Scientist: The target is a nucleotidyltransferase family protein from Parabacteroides: MKSLQEIIEILRIYKQETSTKYGIRKLGIFGSVARGEQTPNSDLDIFVDIQVPNPYILGDIHDDLEERTGYKIDLLRLRDNLNSLLYKNIQKDGILV

The starting nanobody, numbered sequentially rather than by an antibody scheme, is: QVQLVESGGGLVQPGGSLRLSCAASGSISSIFTMGWYRQAPGEQRESVASMNRIGYATYADSVKGRFTISRDNAKNTVALQMNSLKPEDTAVYYCHAFTLDPDGHYDYWGQGTQVTVSS

This is the structural model for those sequences.
Amino acid sequence: MKSLQEIIEILRIYKQETSTKYGIRKLGIFGSVARGEQTPNSDLDIFVDIQVPNPYILGDIHDDLEERTGYKIDLLRLRDNLNSLLYKNIQKDGILV
Amino acid sequence: QVQLVESGGGLVQPGGSLRLSCAASGSISSIFTMGWYRQAPGEQRESVASMNRIGYATYADSVKGRFTISRDNAKNTVALQMNSLKPEDTAVYYCHAFTLDPDGHYDYWGQGTQVTVSS
């Protein structure tokens, strides 16, 4: 099980490598892993802001991060009219990389 | 709207210390990240340190061990203690806040404070 610091470093490097390719403006984590409350079966909750919303790009980011982190990824694109529970969860404990 | 007001910059000798401070006001309930960026002449603005609402801090590799970010959520302030300053730390330092609202997400910036490290 990777530490929070290890996961953040993986995401930081990933953002640095791919931000121009995918138009990534923001990348971060939230939820149980961001709070240090993960269990062995926890998903990794990731939020991303991309310049052009594109499901193929989101799919690529999801697959890349699953491969690099070894976690099952729940990927959320930041957008207008975000579900109130989701945006509150990000506000509560979100870590921007 | 969020307003950020920073203070604490100045001129200091190599090896010295400075403490930057920033206060947020306005629509502050949606801020989840506060932090510091810096920009030297001819360079891109880079992240220096940031902290989320529950106190998790991140640092640029170049400042780890020398800089410490702290945040007071009750006062909506963030501070950067800068120790063992080097000439390469010379830059304009900007307070940063990132907000998330139901209608969007936004970056807010202070006007910047100059830090100069020179003998």

Where does it sit?

Colleague: Across target helices carrying L4, I8 and Y87 to D93, strands carrying K26 and D49, and loops around L78 and I95. Structures and binding effects here are all model predictions, so experiments might disagree. Each step is compared with the parent, the best design so far.

Scientist: Take S30L. The binder's CDR1 serine only grazes target Q91. Does the swap gain or lose affinity?

Colleague: It likely loses affinity, so the parent stays. Leucine also just grazes Q91, perhaps leaving a greasy side chain exposed for no return.

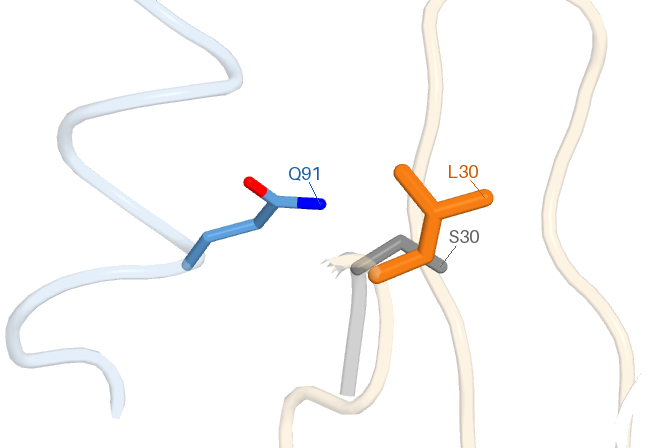
S30L beside target Q91, with the old side chain gray, the new one orange and target residues blue. In every panel, a dashed line is a polar contact in that particular model; only those that persist from model to model count as bonds in the text.

Scientist: In CDR2, Y56 rests against target L4, I8 and I95. Is Y56L tighter or looser?

Colleague: Far looser, by prediction, and it is dropped. Leucine merely brushes target Q5 and I8, while binder I54 loses its contacts and binder N52 its hydrogen bond to target D93. The broad ring probably fills this hydrophobic patch and steadies the loop.

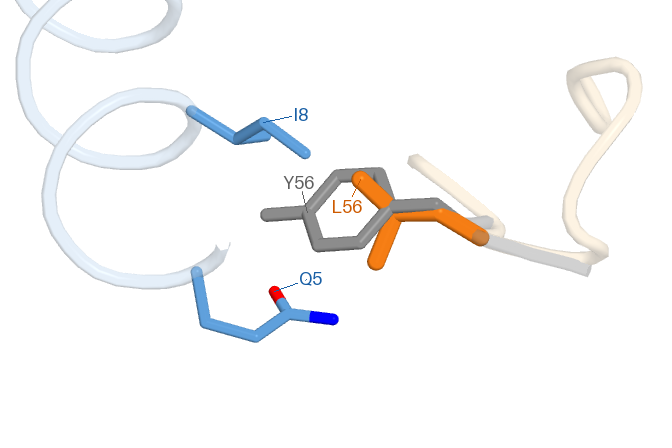
Y56L with target Q5 and I8, the old binder laid onto the new pose.

Scientist: Nearby, T58 lightly touches target I8 and I95. Does T58V retain less affinity?

Colleague: No, it is predicted to hold more, and becomes the parent. Valine brushes those residues and L96. Binder T33 now meets target L96, and binder K64 forms a salt bridge with target E9. Trading a hydroxyl for a methyl plausibly suits these nonpolar neighbors.

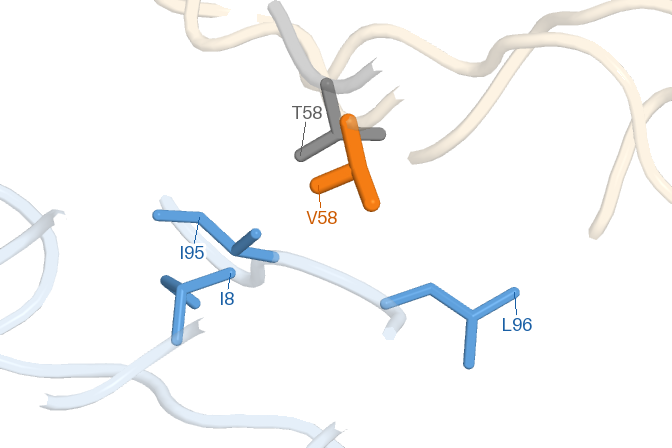
T58V with target I8, I95 and L96.

Scientist: Now I54R, D101S and H105F together. I54 in CDR2 leans on target R35. In CDR3, D101 skims target Y87 and Q91, while H105 hydrogen-bonds to target D49 and lies against it and L78. Gain or loss?

Colleague: A likely gain, and all three carry forward. R54 forms a salt bridge with target D93, S101 remains peripheral, and F105 gives up the hydrogen bond but covers target D49, L78 and R79. Charge pairing and wider ring contact could both help, though the credit can't be divided.

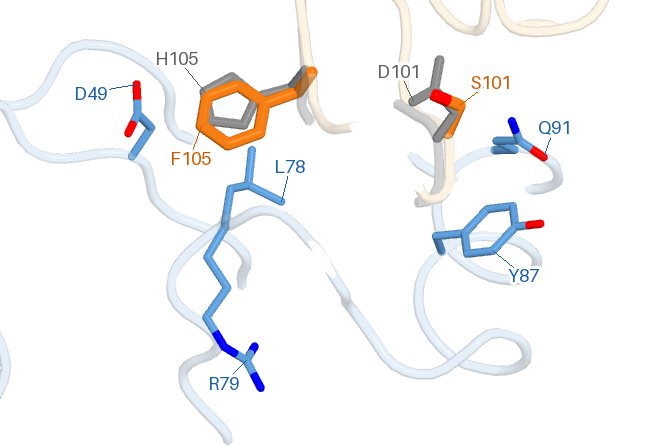
H105F and D101S with target D49, L78, R79, Y87 and Q91.

Scientist: What about S50T in CDR2 with D103N and D107G in CDR3? S50 grazes target L96, D103 grazes target D80, and D107 has a salt bridge to target K26. Tighter or looser?

Colleague: Looser in the model, so none is kept. T50 hydrogen-bonds to the target's L96 backbone and N103 still grazes D80, but G107 has no lasting contact. Losing the salt bridge may outweigh the new bond, though no swap is isolated.

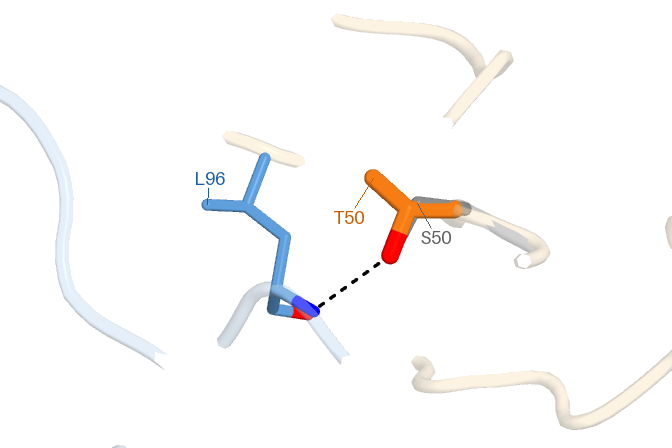
S50T with target L96.

Scientist: Consider Y56F, F105T and D107S. Y56 covers target L4, I8 and I95, F105 covers target D49, L78 and R79, and D107 pairs with target K26. Is less affinity retained?

Colleague: Yes, far less is predicted, and the parent stands. F56 loses its hold on I8, T105 keeps only L78, and S107 hardly reaches K26. Contact thins at all three positions, so the missing tyrosine hydroxyl can't be singled out.

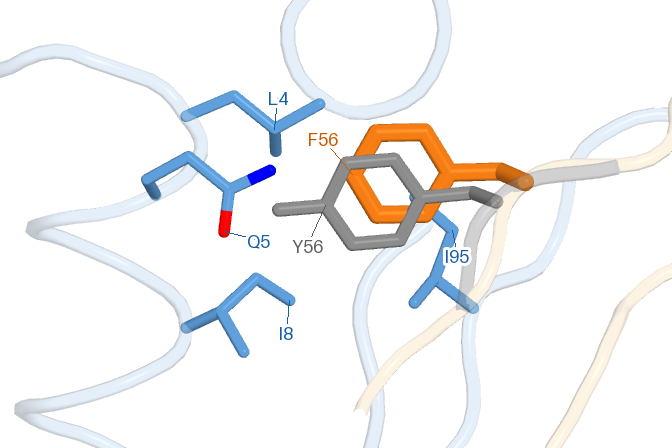
Y56F with target L4, Q5, I8 and I95.

Scientist: N52 in CDR2 hydrogen-bonds to the target backbone at D93 and G94. How would N52H affect affinity?

Colleague: A large loss is likely, so asparagine stays. Histidine instead lies against target I95 and L96, bonding to the L96 backbone, and binder R54 loses its salt bridge to target D93. The ring probably can't reproduce the small amide's geometry.

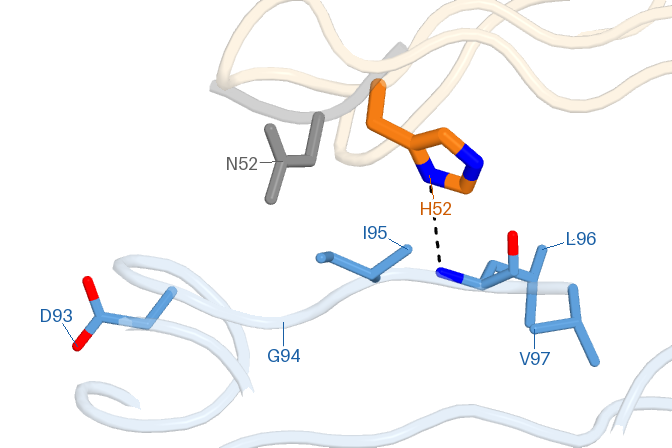
N52H with target D93, G94, I95, L96 and V97.

Scientist: Staying in CDR2, take R53S, R54H and V58M. R53 skims target Q91 and K92, R54 pairs with target D93, and V58 now sits against target I8. Tighter or looser?

Colleague: The prediction is looser, and the set is discarded. S53 and H54 bond to the target backbone at Q91 and K92 respectively, and M58 reaches target I8 and V97. But the salt bridges from binder positions 54 and 64 vanish, as does binder N52's bond to target D93. The additions apparently don't compensate.

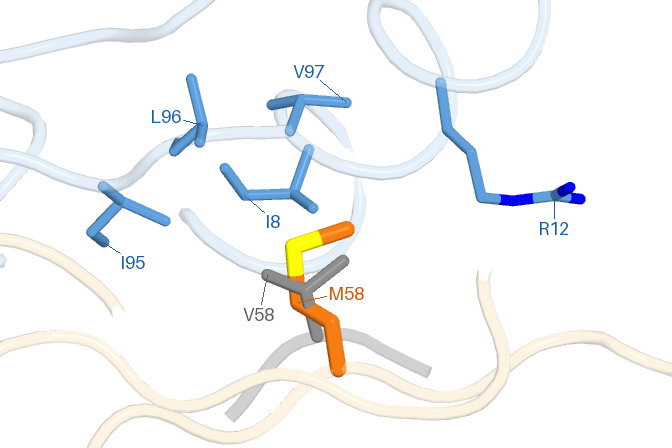
V58M with target I8, R12, I95, L96 and V97.

Scientist: And V58T alone, restoring threonine where valine meets target I8? Does it retain less?

Colleague: Yes, less is expected, so valine remains. Threonine only brushes target I8, I95 and L96, and binder K64 loses its pairing with target E9. Because the two side chains are similar in size, polarity looks like the deciding difference.

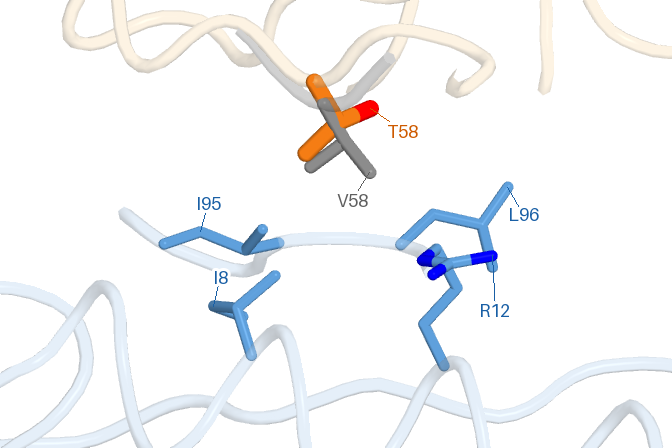
V58T with target I8, R12, I95 and L96.

Scientist: F98 in CDR3 spans target K26, L78 and L96. Would F98I gain or lose affinity?

Colleague: It would likely lose, and isn't adopted. Isoleucine keeps only K26, and binder F105 picks up target K26 while leaving R79. Being hydrophobic seems insufficient without the ring's reach.

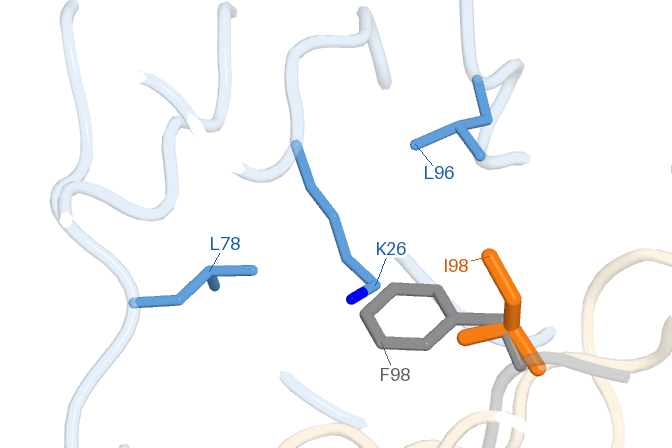
F98I with target K26, L78 and L96.

Scientist: F32 in CDR1 nestles against target F47, I90, Q91 and G94. Is F32H tighter or looser?

Colleague: Neither, as predicted affinity roughly matches the parent, which stays. Histidine gives up F47 but hydrogen-bonds to the target backbone at I90 and G94, and still touches Q91. Polar bonds may offset the lost hydrophobic contact.

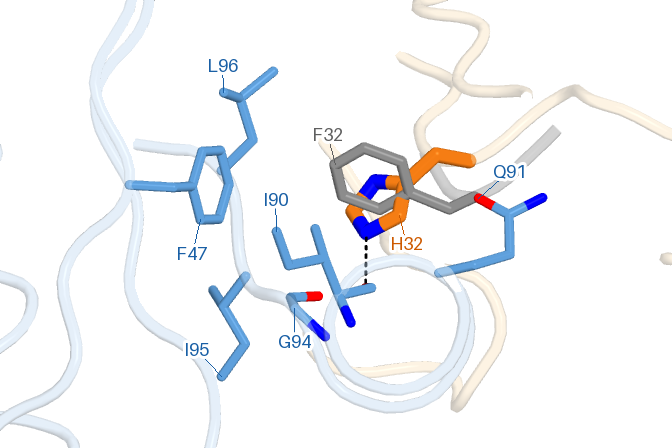
F32H with target F47, I90, Q91, G94, I95 and L96.

Scientist: Back to N52 and its bonds to the target's D93 and G94 backbone. Does N52L retain less affinity?

Colleague: Yes, far less in the model, and it is set aside. Leucine settles against target I8, I95 and V97, while binder R54 loses target D93 and binder Y56 loses target I95. Its side chain can't hydrogen-bond. As with histidine, losing asparagine's bonds seems to unseat CDR2.

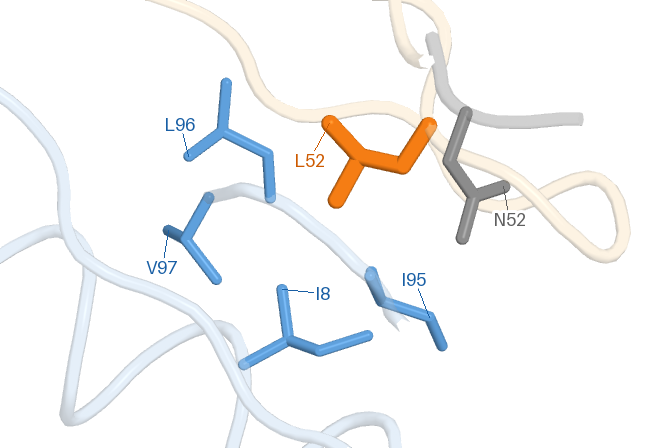
N52L with target I8, I95, L96 and V97, the old binder laid onto the new pose.

Scientist: P102 in CDR3 touches target Y87 and makes a backbone-to-backbone hydrogen bond with target N81. Gain or loss for P102S?

Colleague: Likely neither. Affinity probably holds, and the parent keeps proline. Serine preserves both interactions, suggesting that they don't depend on the proline ring.

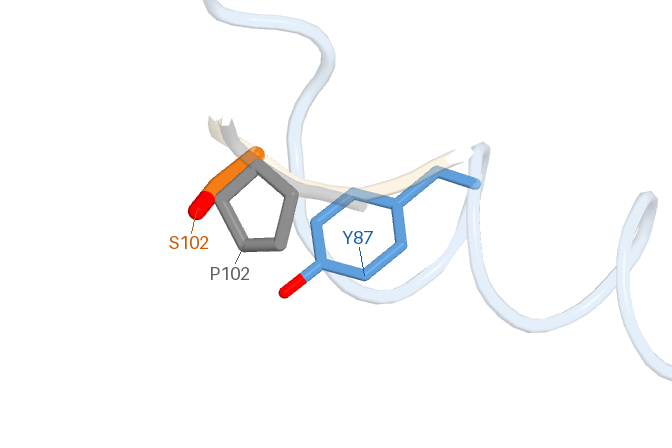
P102S with target Y87.

Scientist: Take S30F, R53Y and R54G together. S30 grazes target Q91, R53 skims target Q91 and K92, and R54 pairs with target D93. Tighter or looser?

Colleague: Much looser, as computed, so none carries forward. F30 lies against Q91, but Y53 and G54 make no stable contact, and binder N52 loses its bond to D93. Weakened anchoring there is a plausible cause, though the swaps can't be separated.

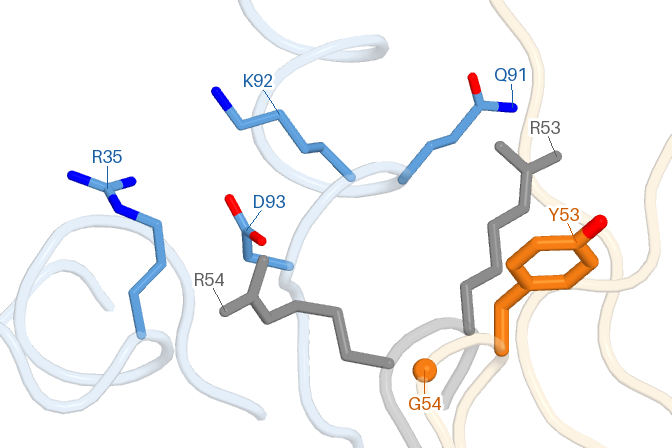
R54G and R53Y with target R35, Q91, K92 and D93.

Scientist: What of F98V, replacing the ring that spans target K26, L78 and L96? Is less affinity retained?

Colleague: Yes, the model expects less, and phenylalanine stays. Valine touches K26 and L96 but misses L78, and binder F105 again leaves target R79. Like isoleucine, it seems too small to bridge the patch.

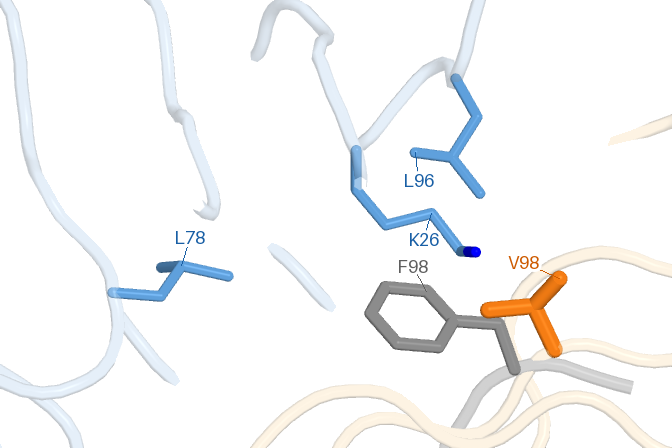
F98V with target K26, L78 and L96.

Scientist: And F98E, putting an acid where that ring meets target K26 and the two leucines? Gain or loss?

Colleague: Likely a loss, leaving the parent unchanged. Glutamate forms a salt bridge with K26 and touches L96, but binder P102 loses its bond to target N81. All three replacements miss target L78, which suggests the ring's coverage matters more than an added charge pair.

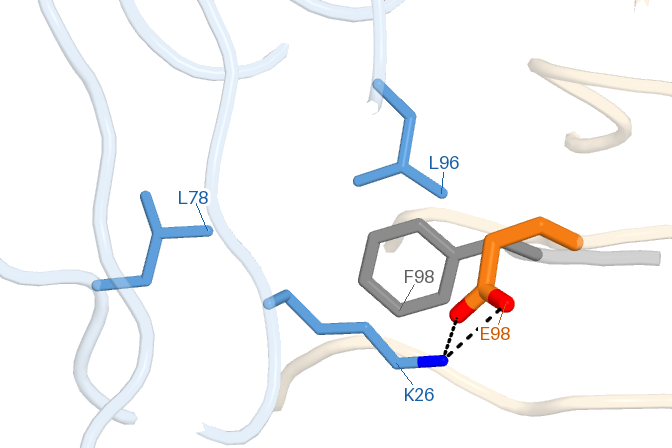
F98E with target K26, L78 and L96.

Scientist: Which design comes out best overall?

Colleague: The one carrying I54R, T58V, D101S and H105F. It is predicted to bind far better than the start, with a confidently modelled interface. Its sequence is: QVQLVESGGGLVQPGGSLRLSCAASGSISSIFTMGWYRQAPGEQRESVASMNRRGYAVYADSVKGRFTISRDNAKNTVALQMNSLKPEDTAVYYCHAFTLSPDGFYDYWGQGTQVTVSS

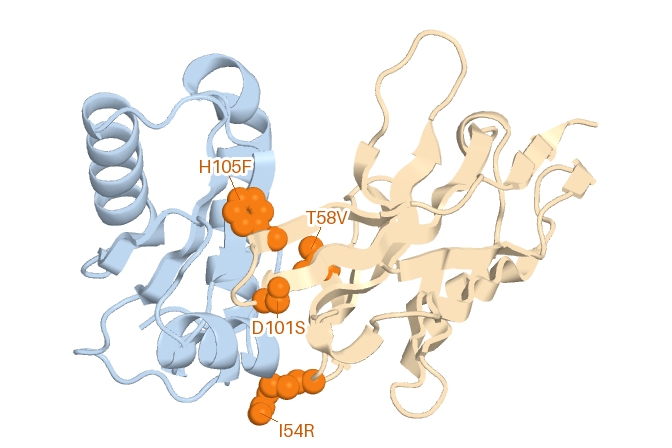
The final complex, with the target pale blue, the binder pale orange and side chains that differ from the start as orange spheres.

Scientist: So what does this target want from a binder?

Colleague: In CDR2, the predictions favor asparagine at 52 for the target's D93 and G94 backbone, tyrosine at 56 over target L4, I8 and I95, and nonpolar valine at 58 beside I8. In CDR3, they favor phenylalanine at 98, spanning target K26, L78 and L96. Binder F105 over target L78 and R79 also looks useful, as do the salt bridges from binder R54 to target D93 and binder D107 to target K26, but that evidence comes from combined swaps. Binder position 32 tolerates histidine, and 102 tolerates serine.

They disfavor histidine or leucine at 52, smaller nonaromatic side chains at 56 or 98, threonine at 58, and leucine at the peripheral position 30. Above all, avoid buying a new contact at the cost of those that hold CDR2 against the target.